# An antibody Fv against S-ribosylhomocysteine lyase, side chain by side chain

Our starting design was an antibody Fv whose heavy-chain loops lay across the strands of bacterial S-ribosylhomocysteine lyase, with its light chain beside a helix. All structures and binding effects here were computed, and would need confirming by experiment.

Target sequence: MEKIASFQVNHKKLNRGIYVSRFDEINGNYITTFDVRMKLPNREPVINIAELHTIEHLGATFLRNHPTKKDDIIYFGPMGCRTGFYLILKGKLESKDIVELMKEMFNFIK

Starting design: VH: EVQLVQSGAEVKKPGSSVKVSCKASGYTLIFMTYHWVRQAPGQGLEWIGYIFEFLYEKKYAQKFQGRVTLTSDKSTSTAYMELSSLRSEDTAVYYCARAEFPGQPLDVWGQGTTVTVSS VL: DIQMTQSPSSLSASVGDRVTITCRASEHIDGELSWYQQKPGKVPKLLIYNADKLHEGVPSRFSGSGSGTDFTLTISSLQPEDVATYYCQHDDDDPATFGQGTRLEIK

Predicted starting complex, target first:
């Protein structure tokens, strides 16, 4: 996992935030996978099932209907550990490039 | 279109393990979620688990936790289900089925692999 | 885990009949429900996804409806080739459980 963000910390102090998980090049195009971390792994209770469903459903609805980004969204889904979500986007991106998108999404969910 | 071809029938003794393969073919397959579903003779469909290959995310039904291992090999477009500590009640047809992402419907099914567990 | 309960467990109907099969979830779900058809001796195939969307190639006599905990598969005019067992499935982010199946036969 590569961590490229203004919020990055060393791995022993991993906090909530947006982290680049990986880059992939497929047929000359780039895909960026983000970890959208909401709970500290092994330090906090995980997100409960009802919250996971609400965030996934409303988050996917927001992203699918986003006026400028909808065609760049490849995947949005919960982590198996229930501490956050994965977001896969077209392009070679950094965490800073999706901060506003994430703020908008979570405001929509509220 | 995408096709799923499974390995052949197996006869196993109680206490042993079986590993069933599922090879995907067709056009380019960037995102694959392989589900495994079994059907005992005269019975309904029973979900076993899935592996989402791109992110290596796996989920297993509680009933199979500890006995099943799902893996995949992207270089050969093949997924595997290994079931250990076999019992006679594990006699069933084992299907692999595909979704592009987790939480999507199973739109392609393999032909099934009959596993018979008998002494 | 969310349990899916189908009813009836079996039924017989005549060609041309309207057939209705129900599926009940043990908890409220947000419409991530699929229906599958398995003809005798064949592998299952997808009919309906997202509760009410018809999969490509599926005859228009099939339809799905419902929300929350109660979902319905309807065959508007039963045909001989519709003899099969029908399964509902919740395919959200938790274990993707199937209903126990509904076996449909022609009188």
């Amino acid at each position: 996992m590569e961590k490229i963000a203004s919020f990055q910390v060393n791995h022993k102090k991993l906090n909530r935030g947006i982290y680049v998980s990986r880059f992939d090049e497929i047929n000359g195009n780039y895909i960026t996978t983000f970890d959208v971390r909401m709970k500290l792994p092994n330090r906090e209770p995980v997100i409960n099932i009802a919250e996971l469903h609400t965030i996934e459903h409303l988050g996917a609805t927001f992203l699918r209907n986003h006026p400028t980004k909808k065609d760049d969204i490849i995947y949005f889904g919960p982590m198996g550990c229930r501490t956050g979500f994965y977001l896969i986007l077209k392009g070679k991106l950094e965490s800073k490039d999706i901060v506003e998108l994430m703020k908008e999404m979570f405001n929509f969910i509220k | 279109e995408v096709q799923l071809v499974q390995s052949g029938a197996e006869v196993k003794k109680p206490g042993s393990s079986v590993k069933v393969s599922c090879k995907a073919s067709g056009y380019t397959l960037i995102f694959m979620t392989y589900h495994w579903v079994r059907q005992a003779p005269g019975q309904g469909l029973e979900w076993i688990g899935y592996i989402f290959e791109f992110l290596y995310e796996k989920k297993y039904a509680q009933k199979f936790q500890g006995r099943v291992t799902l893996t995949s090999d992207k270089s050969t477009s093949t997924a595997y289900m290994e079931l250990s500590s076999l019992r006679s009640e594990d006699t069933a047809v084992y299907y692999c089925a595909r979704a592009e992402f987790p939480g999507q419907p199973l739109d392609v099914w393999g032909q099934g692999t009959t596993v018979t567990v008998s002494s | 885990d969310i349990q899916m309960t189908q009813s009836p467990s079996s039924l017989s109907a005549s060609v041309g009949d309207r057939v209705t099969i129900t599926c009940r979830a043990s908890e409220h779900i947000d419409g991530e429900l699929s229906w599958y058809q398995q003809k005798p001796g064949k592998v299952p195939k997808l009919l309906i996804y997202n509760a009410d969307k018809l999969h490509e190639g599926v005859p228009s006599r099939f339809s799905g409806s419902g929300s929350g905990t109660d979902f319905t598969l309807t065959i508007s005019s039963l045909q001989p080739e519709d003899v099969a067992t029908y399964y509902c499935q919740h395919d959200d982010d938790d274990p993707a459980t199937f209903g126990q199946g509904t076996r449909l036969e022609i009188k």

We number each chain sequentially; residues called heavy or light are the binder's. Heavy Phe52, Leu55, Phe101 and Pro102 gathered around target Tyr75, while light Asp92 and Asp93 sat near the similarly charged target Glu56. Each variant was built on the best design so far, the incumbent, and compared with it.

## 1. Heavy 56, 57 and 102

We begin with heavy p.Tyr56Phe, p.Glu57Asp and p.Pro102Leu. The tyrosine grazed target Arg22, the glutamate hydrogen-bonded to target Tyr86 and the Gly80 backbone, and the proline rested on target Tyr75. When these mutations were introduced, the predicted complex was far weaker. No reliable pose emerged. The shorter aspartate may have fallen short of its partners, but we cannot separate the three effects.

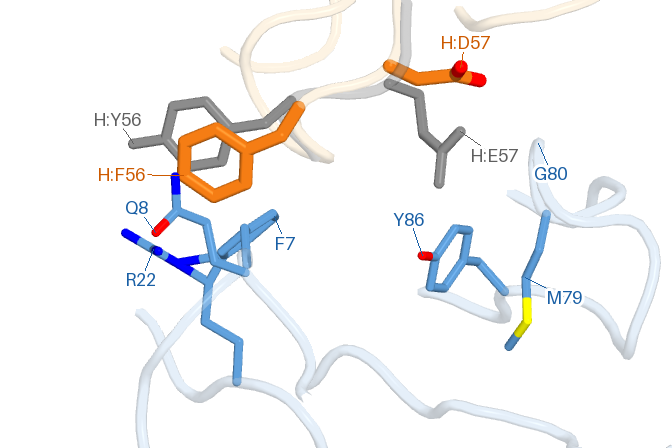
Heavy p.Glu57Asp and p.Tyr56Phe near target Arg22, Gly80 and Tyr86, with old side chains gray, new ones orange and target residues blue. In every panel, a dashed line is a polar contact in that particular model; some don't hold up in repeat predictions, and the text doesn't count them.

## 2. Heavy 54 and 100, light 93

Next came heavy p.Phe54Tyr and p.Glu100Asn with light p.Asp93Ala. The phenylalanine lay against target Arg22, Asp24 and Ile88, the glutamate had no lasting contact, and the aspartate touched target Glu56 and Pro78. This form was predicted to grip about as tightly as the incumbent, and was not kept. The tyrosine added hydrogen bonds to target Arg22 and Asp24, while the alanine only skimmed Glu56. Gains and losses may have cancelled.

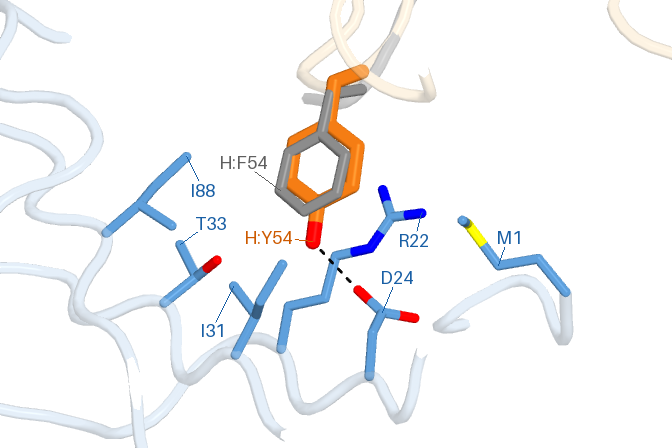
Heavy p.Phe54Tyr beside target Arg22, Asp24 and Ile88.

## 3. Heavy 52, 101 and 102

Heavy p.Phe52Tyr, p.Phe101Met and p.Pro102Phe changed three neighbours of target Tyr75; heavy Phe101 also touched target Ile74. Carrying these, the binder formed a far weaker predicted interaction. It could not be placed with confidence, perhaps because the fit around that tyrosine was disrupted.

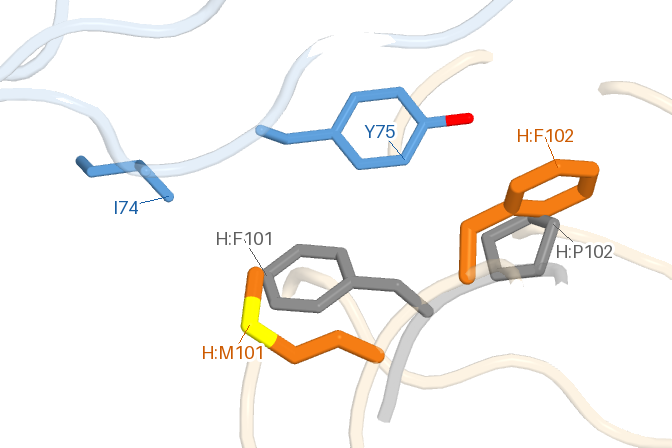
Heavy p.Phe101Met and p.Pro102Phe, overlaid on the earlier pose, with target Ile74 and Tyr75.

## 4. Light 92

Light p.Asp92Gln neutralised a residue touching target His53, close to Glu56. So altered, the binder was expected to bind much as before, and the incumbent stayed. The glutamine held no lasting contact, so lost packing may have offset any relief from repulsion.

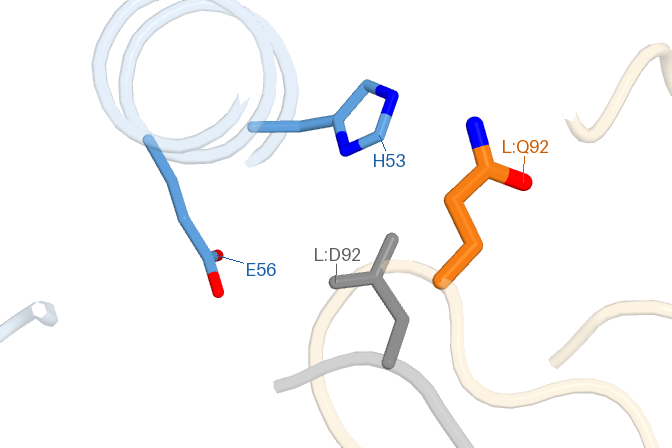
Light p.Asp92Gln near target His53 and Glu56.

## 5. Heavy 54

Now consider heavy p.Phe54Gly. The old ring met target Arg22, Asp24 and Ile88, and its backbone hydrogen-bonded to that arginine. On evaluation, this binder was predicted to bind far more weakly, with no dependable pose. Glycine could in principle keep a backbone bond, so the likely cause was lost ring packing or a looser loop.

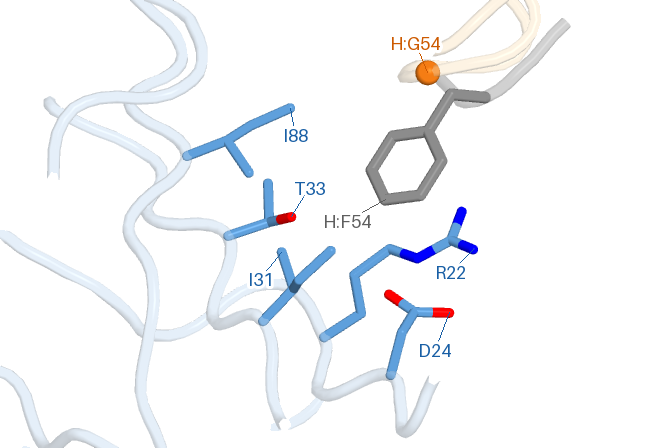
Heavy p.Phe54Gly, overlaid on the earlier pose, with target Arg22, Asp24 and Ile88.

## 6. Heavy 31 and 53, light 93

Here heavy p.Phe31Val and p.Glu53Pro joined light p.Asp93Ala. The phenylalanine touched target Ile74, the glutamate had no regular partner, and the aspartate met target Glu56 and Pro78. When these went in, the modelled complex was much weaker and its arrangement uncertain. Valine's shorter reach or proline's constraint on the backbone could have been responsible.

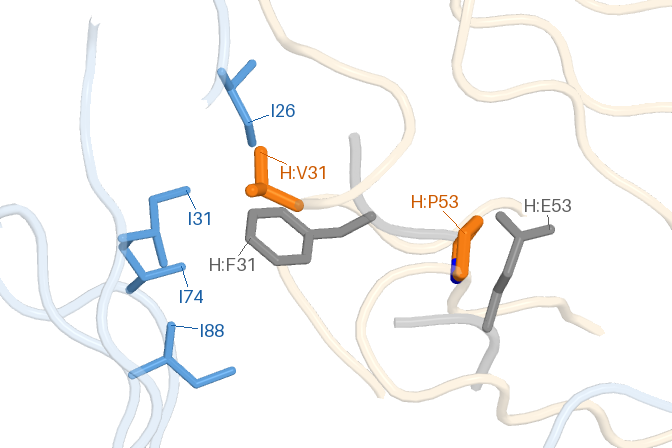
Heavy p.Phe31Val and p.Glu53Pro near target Ile26, Ile31 and Ile74.

## 7. Heavy 52

Heavy p.Phe52Gly removed a ring lying against target Tyr75. The glycine form was predicted to grip far less tightly. No convincing pose was found, suggesting that the ring supplied important packing, supported its own loop, or both.

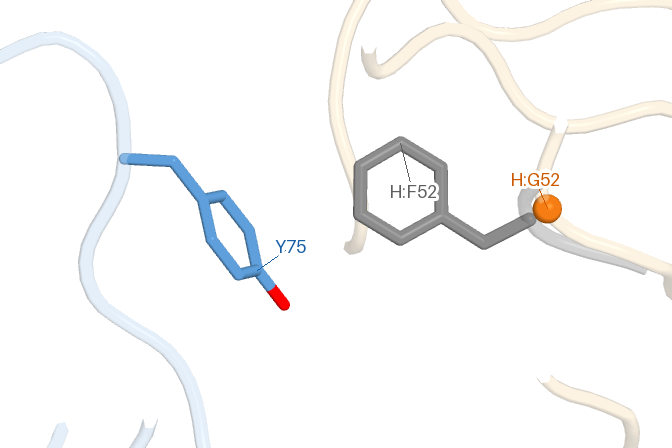
Heavy p.Phe52Gly, overlaid on the earlier pose, with target Tyr75.

## 8. Heavy 54 and 56, light 92

This variant combined heavy p.Phe54Gly and p.Tyr56Ile with light p.Asp92Glu. The phenylalanine covered target Arg22, Asp24 and Ile88, the tyrosine brushed Arg22, and the aspartate touched target His53. Carrying all three, the binder made a much weaker computed interaction and had no reliable pose. Recall that the glycine alone had been enough to do this.

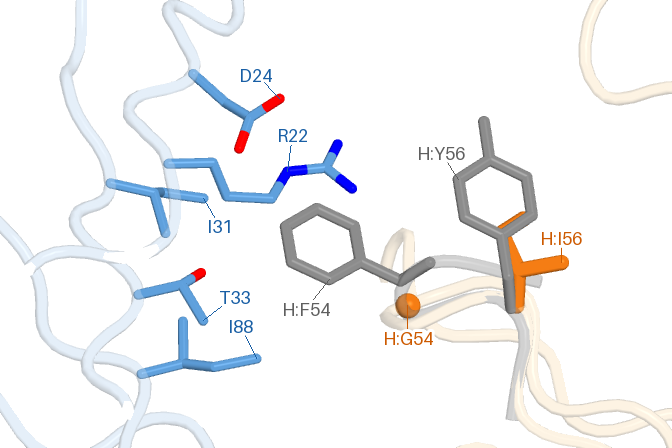
Heavy p.Phe54Gly and p.Tyr56Ile, overlaid on the earlier pose, with target Arg22, Asp24 and Ile88.

## 9. Heavy 55 and 101, light 94

Then came heavy p.Leu55Phe and p.Phe101Met with light p.Asp94Trp. On the target, the leucine touched Tyr75 and Tyr86, the phenylalanine met Ile74 and Tyr75, and the aspartate grazed His53. The binder was now predicted to bind far less readily. Its placement was unresolved; crowding at heavy 55 was one possible cause among several.

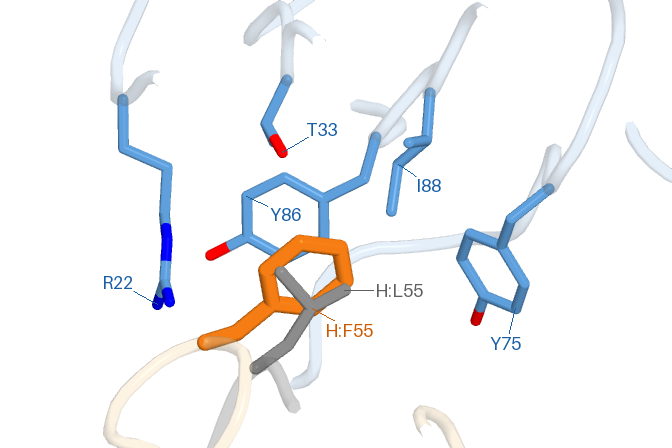
Heavy p.Leu55Phe among target Tyr75, Tyr86 and Ile88.

## 10. Heavy 55, light 93 and 94

Heavy p.Leu55Tyr accompanied light p.Asp93Asn and p.Asp94Arg. The leucine contacted target Tyr75 and Tyr86, while the aspartates lay by target Glu56, Pro78 and His53. Once evaluated, this binder was expected to bind far more weakly, and it lacked a trustworthy pose. A second aromatic replacement hinted at limited room at heavy 55, though neither came alone.

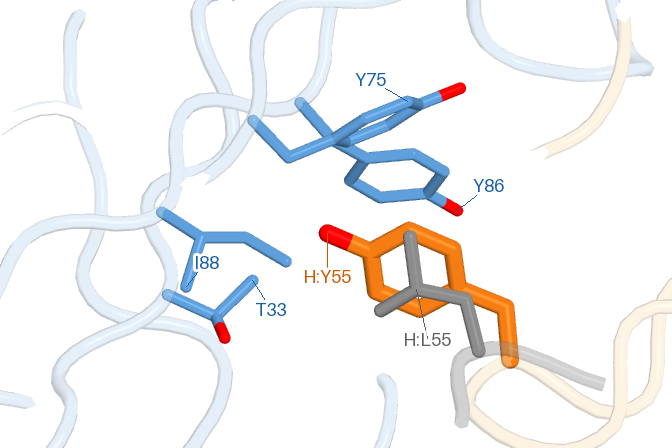
Heavy p.Leu55Tyr among target Thr33, Tyr75 and Tyr86.

## 11. Light 30

Light p.Asp30Gly removed a side chain that only brushed target His57. When it was introduced, the predicted complex was about as tight, and the incumbent remained. Glycine made no persistent contact, so that glancing touch probably contributed little.

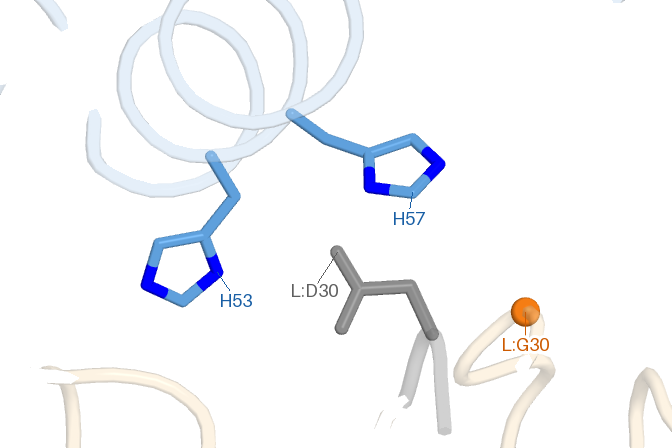
Light p.Asp30Gly near target His53 and His57.

## 12. Heavy 54

Heavy p.Phe54Tyr returned alone, adding a hydroxyl to the ring against target Arg22, Asp24 and Ile88. This form was predicted to grip more tightly, and became the incumbent. Tyrosine kept the packing and the backbone bond to target Arg22, and added a hydrogen bond to Asp24, plausibly the source of the gain. In variant 2, its companions may have masked that benefit.

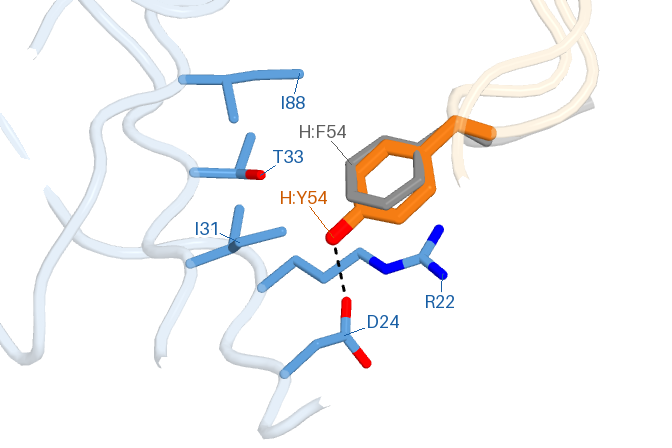
Heavy p.Phe54Tyr with target Arg22, Asp24 and Ile88.

## 13. Heavy 31

Heavy p.Phe31Leu replaced a ring that now touched target Ile31 and Ile74. Carrying leucine, the binder formed a far weaker predicted interaction. The leucine met target Ile26 and Ile31 but left Ile74, and the pose shifted. Heavy Glu57 lost its hydrogen bond to target Tyr86, heavy Phe101 left target Tyr75, and light Asp94 approached the like-charged target Glu56. A new salt bridge from heavy Lys59 to that glutamate, and packing of heavy Phe52 against target Ile88, apparently did not compensate. The ring probably helped position the whole binder.

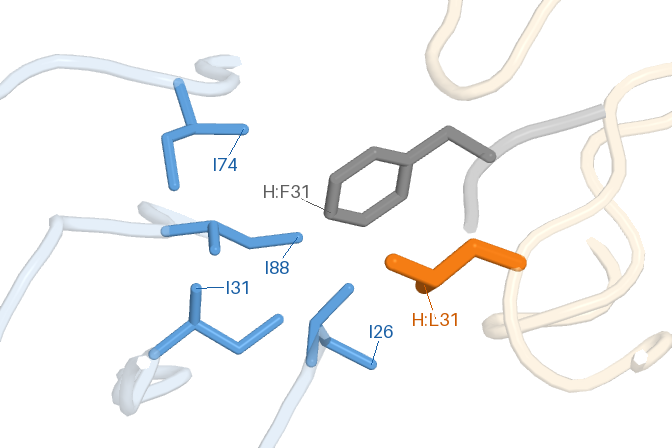
Heavy p.Phe31Leu among target Ile26, Ile31 and Ile74.

## 14. Heavy 31 and 52, light 93

Next were heavy p.Phe31Tyr and p.Phe52Arg with light p.Asp93Tyr. On the target, the first ring touched Ile31 and Ile74, the second Tyr75, and the aspartate Glu56. With these changes, the binder was expected to bind much less readily. No clear pose emerged; burying a hydroxyl or a charge against largely nonpolar surface may have been costly.

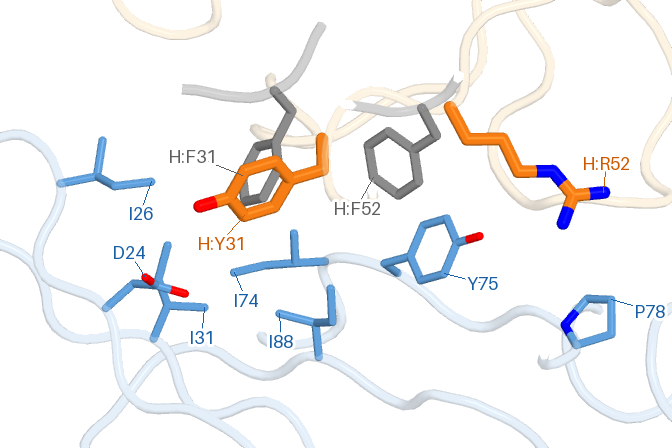
Heavy p.Phe31Tyr and p.Phe52Arg near target Ile31, Ile74 and Tyr75.

## 15. Heavy 31, 53 and 102

Heavy p.Phe31Val, p.Glu53Pro and p.Pro102Phe came together. The old phenylalanine met target Ile31 and Ile74, the glutamate had no stable contact, and the old proline touched target Tyr75. On evaluation, predicted binding was far weaker than the incumbent's. Without a credible pose, we can only suspect altered packing or loop shape.

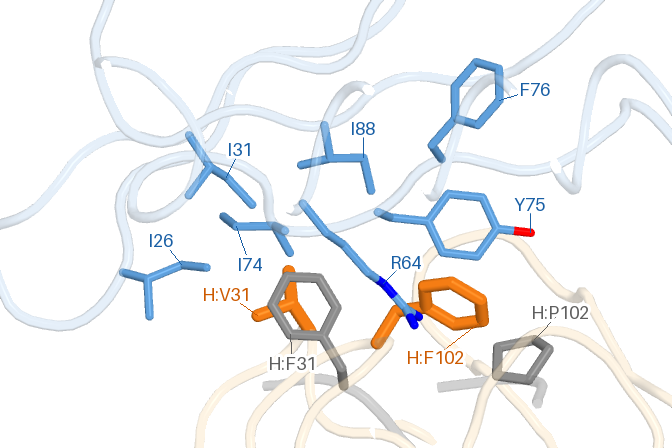
Heavy p.Phe31Val and p.Pro102Phe near target Ile31, Ile74 and Tyr75.

## 16. Heavy 55 and 102, light 92

Now take heavy p.Leu55Tyr and p.Pro102Asn with light p.Asp92Pro. The leucine contacted target Tyr75, Tyr86 and Ile88, the old proline shared Tyr75, and the aspartate skimmed target His53. When these were introduced, the computed complex was far weaker, its geometry undetermined. Either heavy mutation could have disturbed packing around target Tyr75, and the new proline could have distorted the light loop.

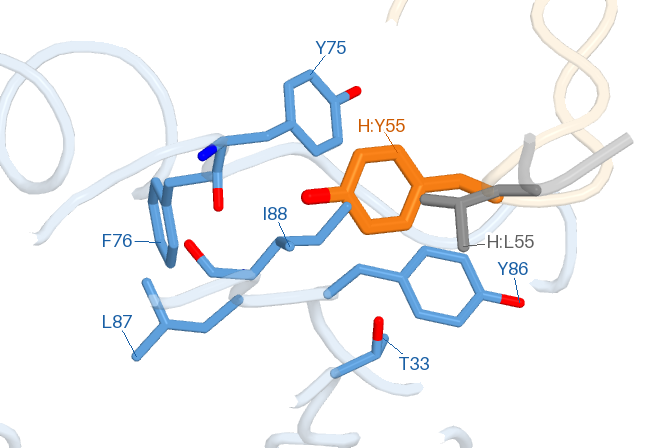
Heavy p.Leu55Tyr, overlaid on the earlier pose, with target Tyr75, Tyr86 and Ile88.

## 17. Heavy 102

Heavy p.Pro102Phe alone replaced the proline against target Tyr75. This form was predicted to grip far less tightly and had no dependable pose. Proline's compactness or rigid backbone probably mattered, which would fit every variant that replaced it.

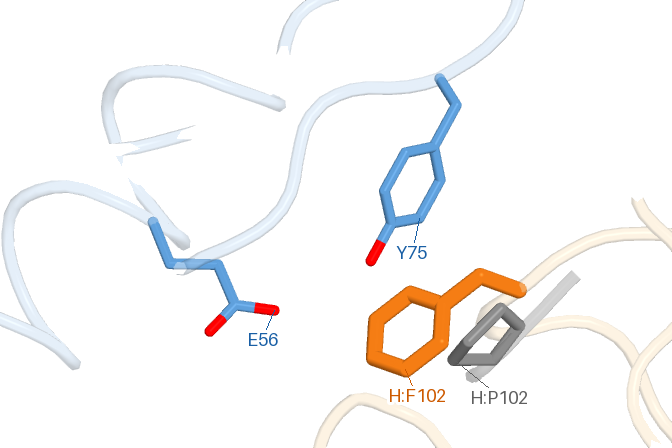
Heavy p.Pro102Phe, overlaid on the earlier pose, with target Glu56 and Tyr75.

## 18. Light 91, 94 and 95

Light p.Asp91Gly, p.Asp94Phe and p.Pro95Gly changed that chain's third binding loop. Of the old residues, only light Asp94 reached the target, grazing His53. Carrying these mutations, the binder formed a stronger predicted interaction and became the incumbent. The phenylalanine nestled against target Leu52, His53, Glu56 and Pro78, while light Asp93 gained a hydrogen bond to target Tyr75 and packing against Tyr75 and Pro78. The glycines made no lasting contact but may have let the loop adjust. We cannot credit any one mutation.

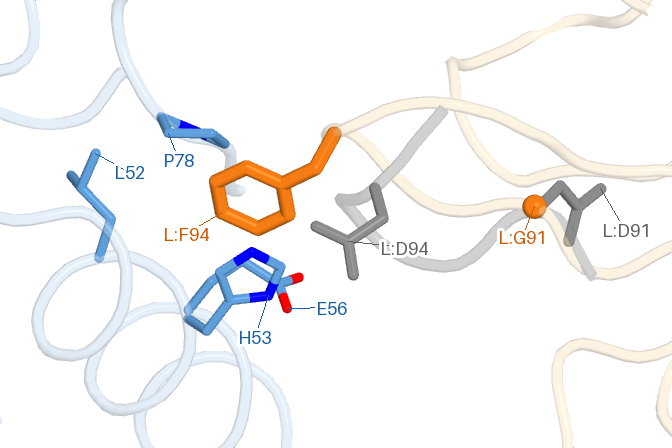
Light p.Asp94Phe and p.Asp91Gly near target Leu52, His53, Glu56 and Pro78, with the earlier binder overlaid on the variant's pose.

## What this target wanted from a binder

The best design was variant 18, carrying heavy p.Phe54Tyr with light p.Asp91Gly, p.Asp94Phe and p.Pro95Gly. Its predicted binding was far better than the starting design's, and its interface was modelled with confidence.

Final design: VH: EVQLVQSGAEVKKPGSSVKVSCKASGYTLIFMTYHWVRQAPGQGLEWIGYIFEYLYEKKYAQKFQGRVTLTSDKSTSTAYMELSSLRSEDTAVYYCARAEFPGQPLDVWGQGTTVTVSS VL: DIQMTQSPSSLSASVGDRVTITCRASEHIDGELSWYQQKPGKVPKLLIYNADKLHEGVPSRFSGSGSGTDFTLTISSLQPEDVATYYCQHGDDFGATFGQGTRLEIK

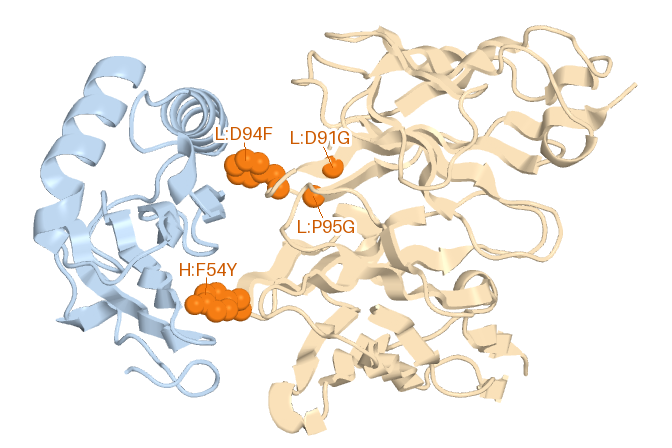
The final complex, with the target pale blue, the binder pale orange and side chains that differ from the start as orange spheres.

So, the predictions favored a closely fitted hydrophobic core: heavy Phe31 against target Ile31 and Ile74, with aromatic heavy Phe52 and compact heavy Pro102 against target Tyr75. At heavy 54, they favored a ring that could also hydrogen-bond to target Asp24. Heavy Leu55 and Phe101 completed the core, and heavy Glu57 reached target Gly80 and Tyr86, though these three were only ever changed alongside other residues.

On the light chain, the predictions favored an aromatic at 94 against the target's helix, together with glycines at 91 and 95. Simply removing the charge at light 30 or 92 made little difference, although light Asp30 hydrogen-bonded to target His57 in the final model.

They argued against stripping the rings from heavy 52 or 54, shrinking heavy 31, or putting a bulky ring at heavy 102. More tentatively, they also disfavored aromatics at heavy 55 and a charge at heavy 52.